A binder for this site on an actinomycete nitroreductase has to satisfy mixed chemistry. Nonpolar side chains, which favor burial, lie beside exposed backbone and charged groups, which are costly to take out of water unless they find a partner. All structures and binding outcomes here are computational predictions, not experimental measurements.

Target sequence: MDWSRENAEQYMSSGGTEGTEMKGKPVVLLTTVGAKTGKLRKTPLMRVEHNGQYAIVASLGGAPKHPVWYHNVVKNPRVELQDGTVTGDYDAREVFGDEKAQWWERAVAAWPDYADYQQKTDREIPVFVLTPVG

Starting minibinder: DIEEIFNFFIKLFEEGDENSFYYVEEFIEDFGDMAEFETDEEKKRQLEKLREILEYLIKLKKEKQ

The predicted pose of the binder on its target:
Amino acid sequence: MDWSRENAEQYMSSGGTEGTEMKGKPVVLLTTVGAKTGKLRKTPLMRVEHNGQYAIVASLGGAPKHPVWYHNVVKNPRVELQDGTVTGDYDAREVFGDEKAQWWERAVAAWPDYADYQQKTDREIPVFVLTPVG
Amino acid sequence: DIEEIFNFFIKLFEEGDENSFYYVEEFIEDFGDMAEFETDEEKKRQLEKLREILEYLIKLKKEKQ
Repeated sequence: MDWSRENAEQYMSSGGTEGTEMKGKPVVLLTTVGAKTGKLRKTPLMRVEHNGQYAIVASLGGAPKHPVWYHNVVKNPRVELQDGTVTGDYDAREVFGDEKAQWWERAVAAWPDYADYQQKTDREIPVFVLTPVG
Repeated sequence: DIEEIFNFFIKLFEEGDENSFYYVEEFIEDFGDMAEFETDEEKKRQLEKLREILEYLIKLKKEKQ
């Protein structure tokens, strides 16, 4: 099994040196605050990085509804992202239009399956851009 | 529609490759969140049952590997 919740635990416990890839592509760990629970939720996502900013893509494999973490980010846009051994705080901003198209191209370059996922659903898959906090 | 979403993940489980199981596992966690805050008791029970089915299927798949 290339990637699972067990790999996310290995990612965290190794400090970002193990469990960091899916199909040979790098993965990051997003931490959000549960919109209703207030509990921290960790979600492994494909790494999409450009000039110190990241994109996080709410694809849920092309499912017809947004993943729950999308709603967590909308309610509380201050998130944590672990990229390998480096962890930082970021402010998330959902992007649209031309800016989304640019980041979508970067996302598909990092993980080509995103294009397939969009074809499976009528919802427009959301993209957030993460900017480092201070 | 919960039936539509469940059927999507059943199909993904049956036809998918390794990365498909990652999305099924992500969705199982989503079921937990959805059920915790569902106020309609019948819908809550339905969500919990559907989650249990997916968890069982994932367990069986991992044991066969």

The binder had 65 residues in three helices and met the target mainly through the first two. Each trial altered the template, meaning the best design up to that point.

## Trial 1: Helices 1 and 3

With F8S and K62R, the binder was less likely to bind, by the model. F8 had rested on the target's G61–P64 loop, while K62 only grazed target E6. The variant could not be placed reliably. Small loop residues leave room for a flat ring, so losing F8 was a plausible cause, though it was not tested alone.

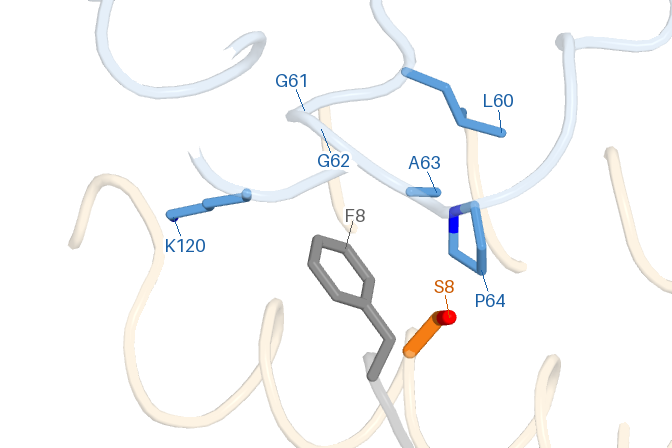
F8S, overlaid on the earlier pose, near target L60–P64 and K120, with the old side chain gray, the new one orange and target residues blue. Dashes in these pictures mark polar contacts in a single prediction; the description keeps to bonds found in a majority of the models.

## Trial 2: The N-terminus

D1S lowered predicted affinity and left the binding pose uncertain. D1 had made no lasting contact with the target, so the contacts offered no explanation.

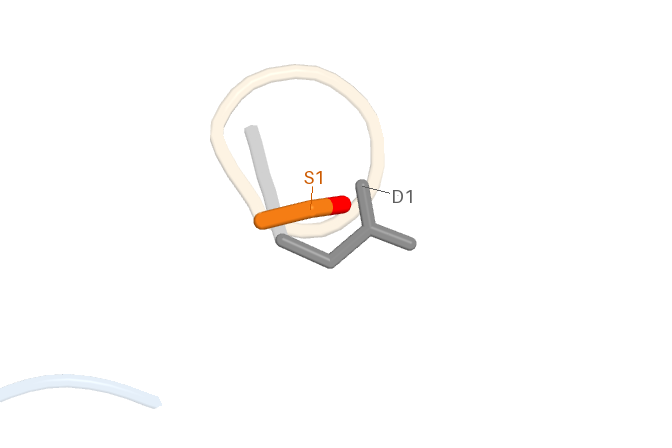
D1S, with no target residue near enough to draw.

## Trial 3: Position 25

E25T was computed to be unfavorable. In helix 2, E25 had lain against target S4 and R5 and hydrogen-bonded to the R5 backbone. No dependable pose emerged with threonine, which is uncharged and less suited to a helix; either property could have mattered.

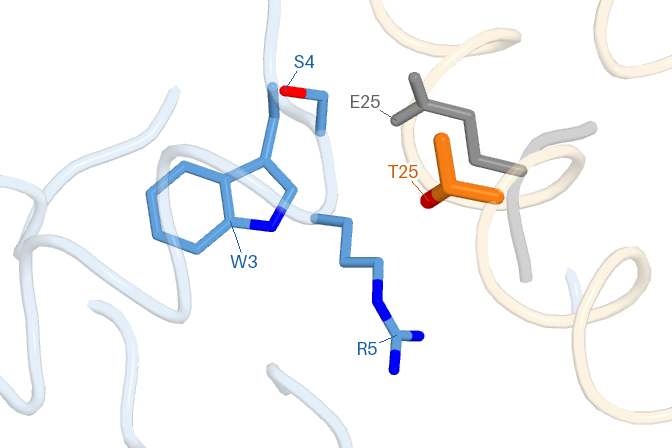
E25T beside target W3, S4 and R5.

## Trial 4: Positions 12 and 22

L12E and Y22F together strengthened the modelled interaction. In helix 1, L12 had only brushed target K120, whereas E12 formed a salt bridge with it. In helix 2, Y22 had touched target W3, M22 and P44 and hydrogen-bonded to the P44 backbone. F22 gave up that bond but added target V27, L45 and M46, suggesting that a ring without a hydroxyl fitted this nonpolar pocket better. Neither change could be credited alone, and both entered the template.

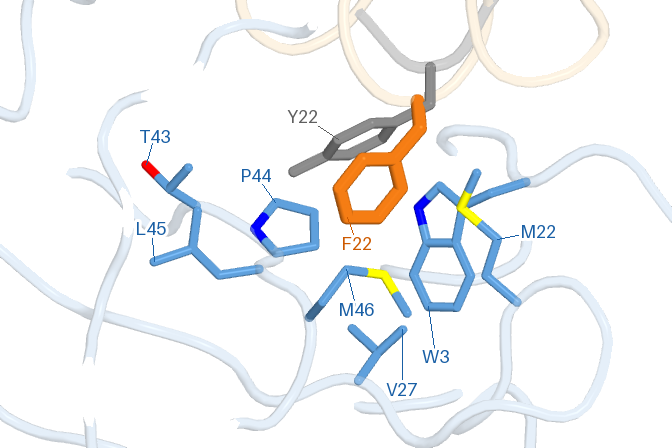
Y22F among target W3, M22, V27 and T43–M46.

## Trial 5: Positions 1 and 19

The pair D1S and N19S underperformed in silico. Either residue at position 1 barely reached target K65. The loop residue N19 had hydrogen-bonded to target K23, D113 and Y117, but S19 lay against target M22 and W111 instead. Binder D17 also traded target K120 for K23 and came close to target D113, a possible source of repulsion.

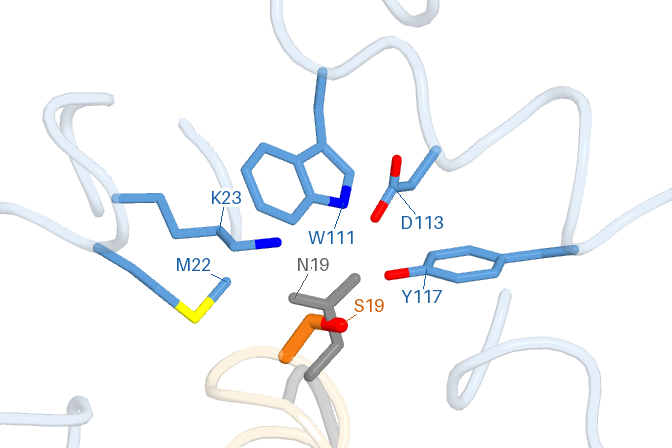
N19S near target M22, K23, W111, D113 and Y117.

## Trial 6: Position 19

Predicted affinity rose with N19F, which was carried forward. The asparagine's hydrogen bonds disappeared, and F19 only skimmed target D2. Nearby, however, binder F21 gained a backbone hydrogen bond to target D2, the backbones of binder F22 and target W3 paired, and binder E18 replaced D17 as a partner of target K120. The benefit was probably indirect, arising from how the loop and helix 2 settled.

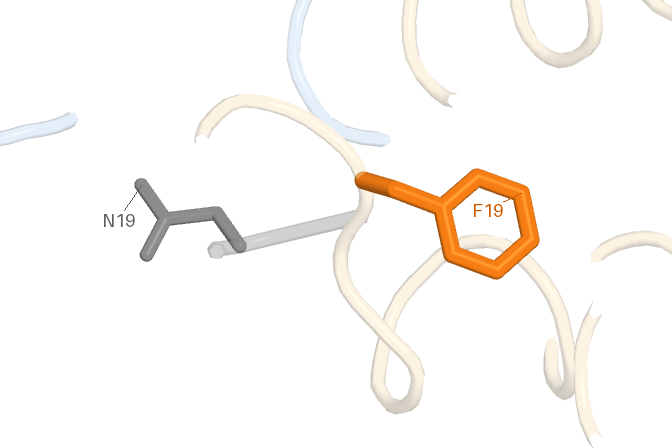
N19F, with the old binder overlaid on the new pose and no target residue within drawing range.

## Trial 7: The N-terminus

On this template, D1S left predicted affinity essentially unchanged and was not kept. D1 had leaned on target K65, which serine scarcely touched. The contrast with trial 2 showed that a change's effect can depend on its background.

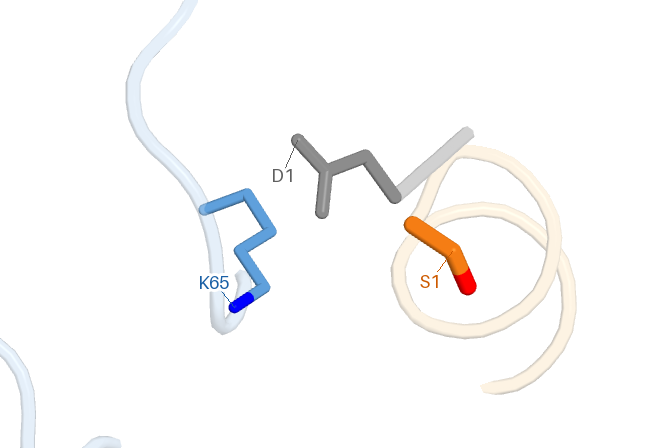
D1S beside target K65.

## Trial 8: Positions 22 and 62

F22L with K62V made the modelled interaction much weaker. Leucine kept target W3 and M22 but lost V27, P44, L45, M46 and the backbone bond to W3, apparently failing to fill the pocket. Valine also removed the salt bridge between binder K62 and target E6, so the cost may have been shared.

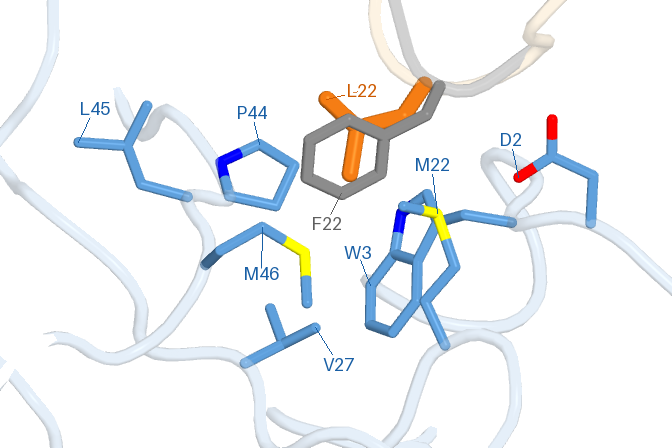
F22L among target D2, W3, M22, V27 and P44–M46.

## Trial 9: Positions 26 and 62

The combination of E26I and K62D was computed to be unfavorable. E26, in helix 2, had hydrogen bonds with target W69 and, through backbone, R41. Isoleucine kept target T43 and L60 and added P44, but made neither bond. D62 touched target M1 and no longer paired with E6, as expected of a reversed charge. The backbone bonds to target D2 and W3 also vanished.

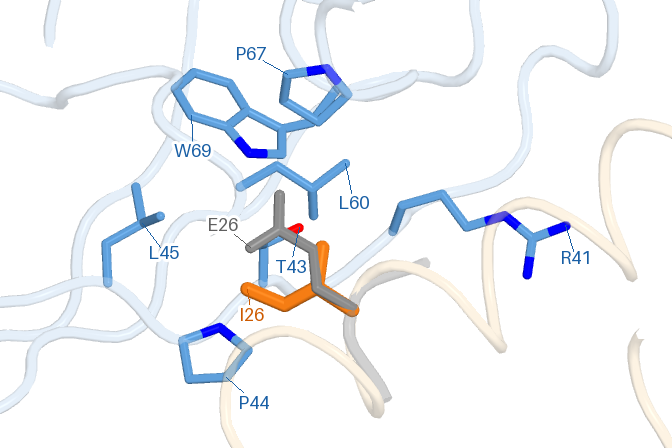
E26I near target R41, T43, P44, L60 and W69.

## Trial 10: Positions 25 and 30

Predicted affinity fell sharply with E25S and D30V. E25 had formed a salt bridge with target R5, while S25 made only glancing contacts. Farther along helix 2, D30 had paired with target R41 and hydrogen-bonded to the V68 backbone; valine merely lay against target K65 and V68. The pose shifted, perhaps because two acidic anchors went at once.

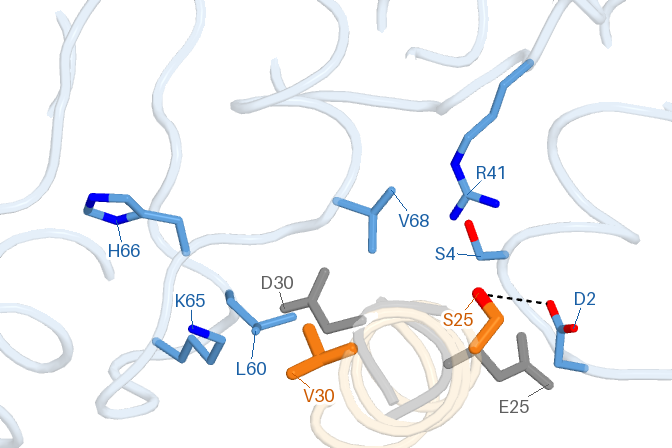
D30V and E25S near target D2, S4, R41, K65 and V68, with the old binder overlaid on the new pose.

## Trial 11: Positions 20 and 25

S20A and E25R left the binder far less likely to bind, by the model, and without a trustworthy pose. The loop residue S20 had hardly touched target D2. The likelier cause was R25, a positive charge where glutamate had paired with target R5.

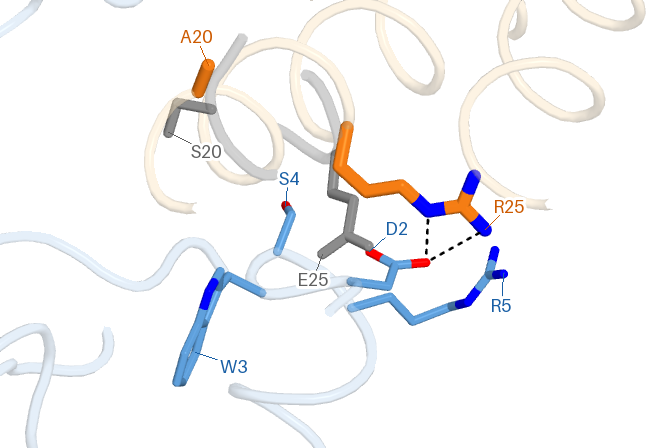
E25R and S20A near target D2–R5.

## Trial 12: Positions 13 and 55

The variant with F13L and E55K underperformed in silico. Position 13, in helix 1, stayed clear of the target with either residue. In helix 3, E55 had a salt bridge to target R5 that lysine could not make. The reversed charge may have mattered, although helix 1 contacts with target L60 and K65 were also lost.

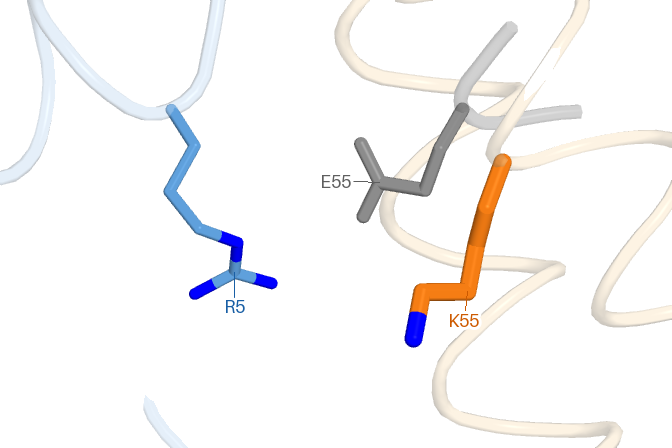
E55K beside target R5.

## Trial 13: Positions 30 and 55

D30Q plus E55R was computed to be strongly unfavorable, and the model could not settle on a pose. D30 had paired with target R41, and E55 with target R5. Neutralizing one acid and reversing the other probably spoiled the match to these arginines.

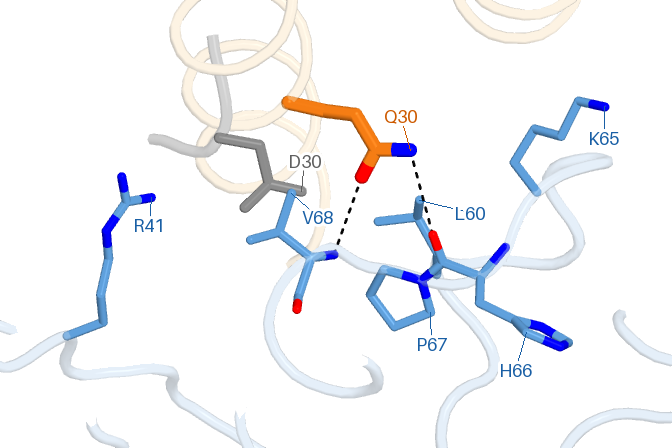
D30Q near target R41, L60 and K65–V68.

## Trial 14: Positions 23 and 37

The modelled interaction weakened with Y23F and F37S, both in helix 2. F23 kept the tyrosine's contacts with target L60, G61 and Y117 but could not hydrogen-bond to Y117, a bond that had come and gone in earlier templates. S37 touched target K36, whereas the larger F37 had covered target T37. Either loss could have contributed.

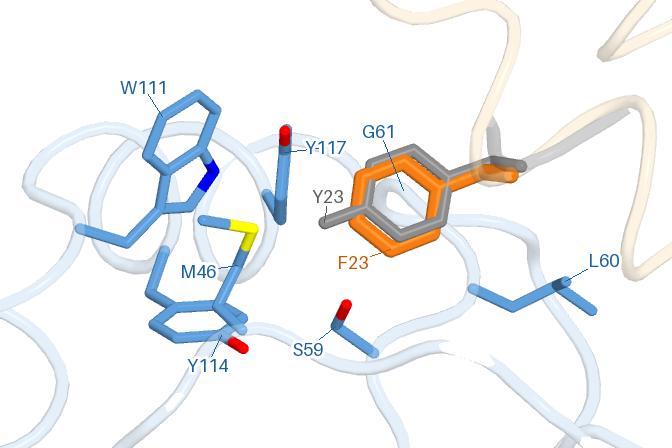
Y23F near target L60, G61, Y114 and Y117.

## Trial 15: Positions 5 and 7

I5V and N7D, both in helix 1, outperformed the template in silico and were adopted. I5 had touched target L60, A63 and K65, while the smaller valine sat against P64 and K65. Position 7 had no stable target contact before or after. An added acid might suit this basic surface, but the contacts did not clearly explain the gain.

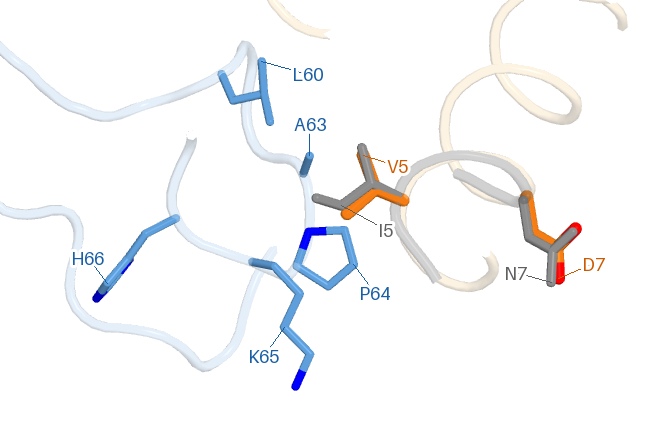
I5V and N7D, with target L60 and A63–H66.

## Trial 16: Positions 27 and 39

F27A with T39D raised predicted affinity, and both joined the template. F27 had pressed against target L60, which alanine barely reached, and loop position 39 stayed off the target. Binder F9, D30 and M34 gained contacts with target A63, P67 and V68, respectively, although the bridge from binder E55 to target R5 lapsed. Removing the ring may have let the helices sit closer to the target, but the changes were not separated.

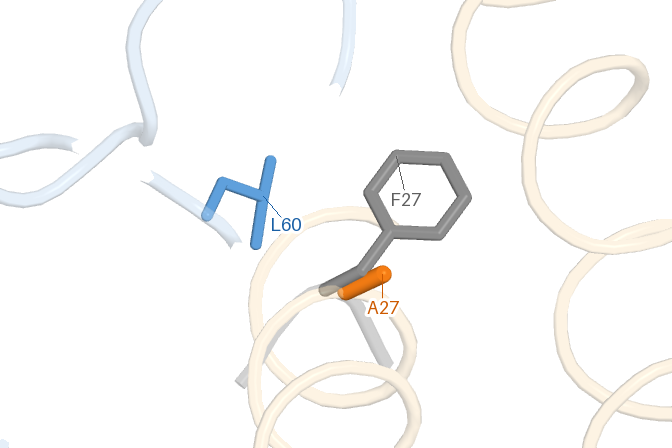
F27A beside target L60.

## Trial 17: Positions 25 and 34

E25D and M34F were computed to be roughly neutral, so the template stood. E25 had been resting against target R5; D25 did so too and added a salt bridge. In helix 2, F34 touched target V68 just as methionine had. Preserving charge at one position and nonpolar character at the other seemed sufficient.

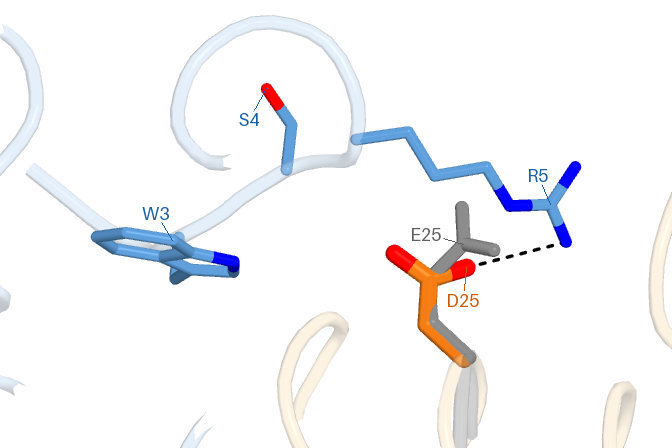
E25D beside target W3, S4 and R5.

## Trial 18: Position 17

D17N made binding less likely, by the model, and was dropped. Neither loop residue held a contact with the target, yet binder D30 and M34 lost theirs with target P67 and V68, respectively. Any effect of the missing charge was presumably indirect.

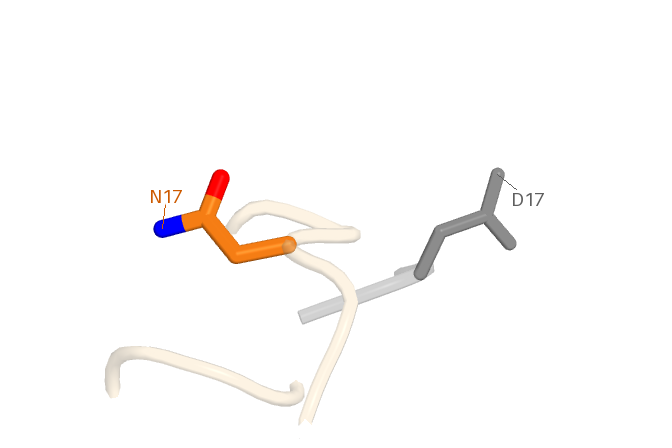
D17N, with the old binder overlaid on the new pose and no target residue close enough to show.

## Trial 19: Positions 19 and 50

Predicted affinity was lower with F19N and L50H. F19 had only grazed target D2, while N19 hydrogen-bonded to the backbone of target G61. Binder F21 lost its backbone bond to target D2, consistent with trial 6. Position 50, in helix 3, stayed away from the target, though histidine might have disturbed the fold.

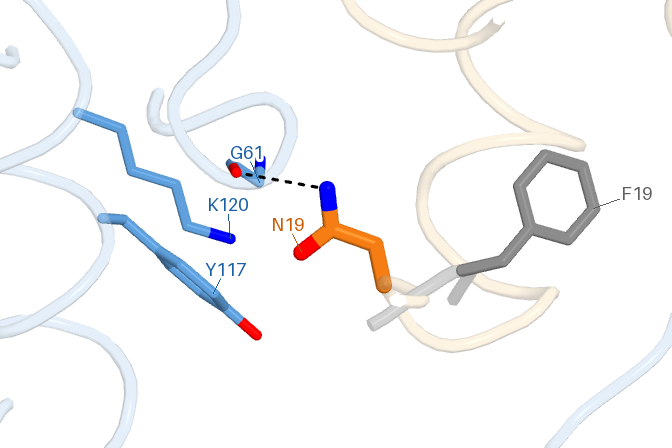
F19N near target G61, Y117 and K120, with the old binder overlaid on the new pose.

## The resulting design and its site

The best design came from trial 16 and carried I5V, N7D, L12E, N19F, Y22F, F27A and T39D. It far outperformed the start in silico, with a confidently predicted interface.

Final sequence: DIEEVFDFFIKEFEEGDEFSFFYVEEAIEDFGDMAEFEDDEEKKRQLEKLREILEYLIKLKKEKQ

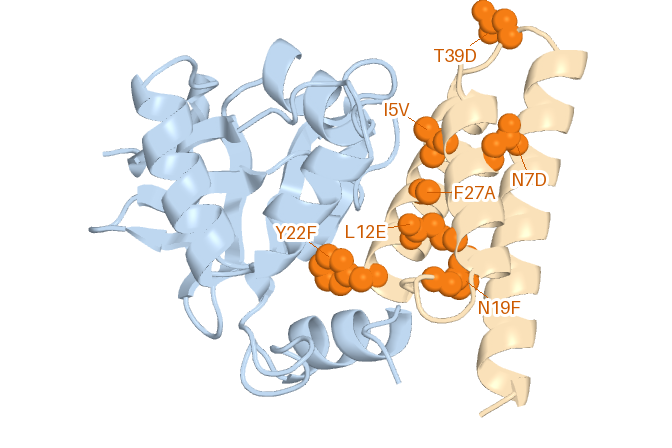
The final complex, with the target pale blue, the binder pale orange and side chains that differ from the start as orange spheres.

The predictions favored a nonpolar center, with binder F22 in the pocket of target W3, M22, V27 and P44–M46, and binder F8, F9 and Y23 along the target's L60–P64 loop. Phenylalanine at 19 helped despite little direct contact.

Around that center, they favored acids: E or D at binder position 25 for target R5, E26 for target W69, D30 and D33 for target R41, and E12 for target K120. Binder K62 supplied the opposite charge for target E6. Since most changes came in pairs, and some of these residues were never varied, individual contributions remained uncertain.

The predictions argued against shrinking the rings at binder positions 8 and 22, removing the acids at 17, 25, 26 and 30, or placing positive charge opposite target R5. Bulk was not favored everywhere, as designs with smaller residues at 5 and 27 showed.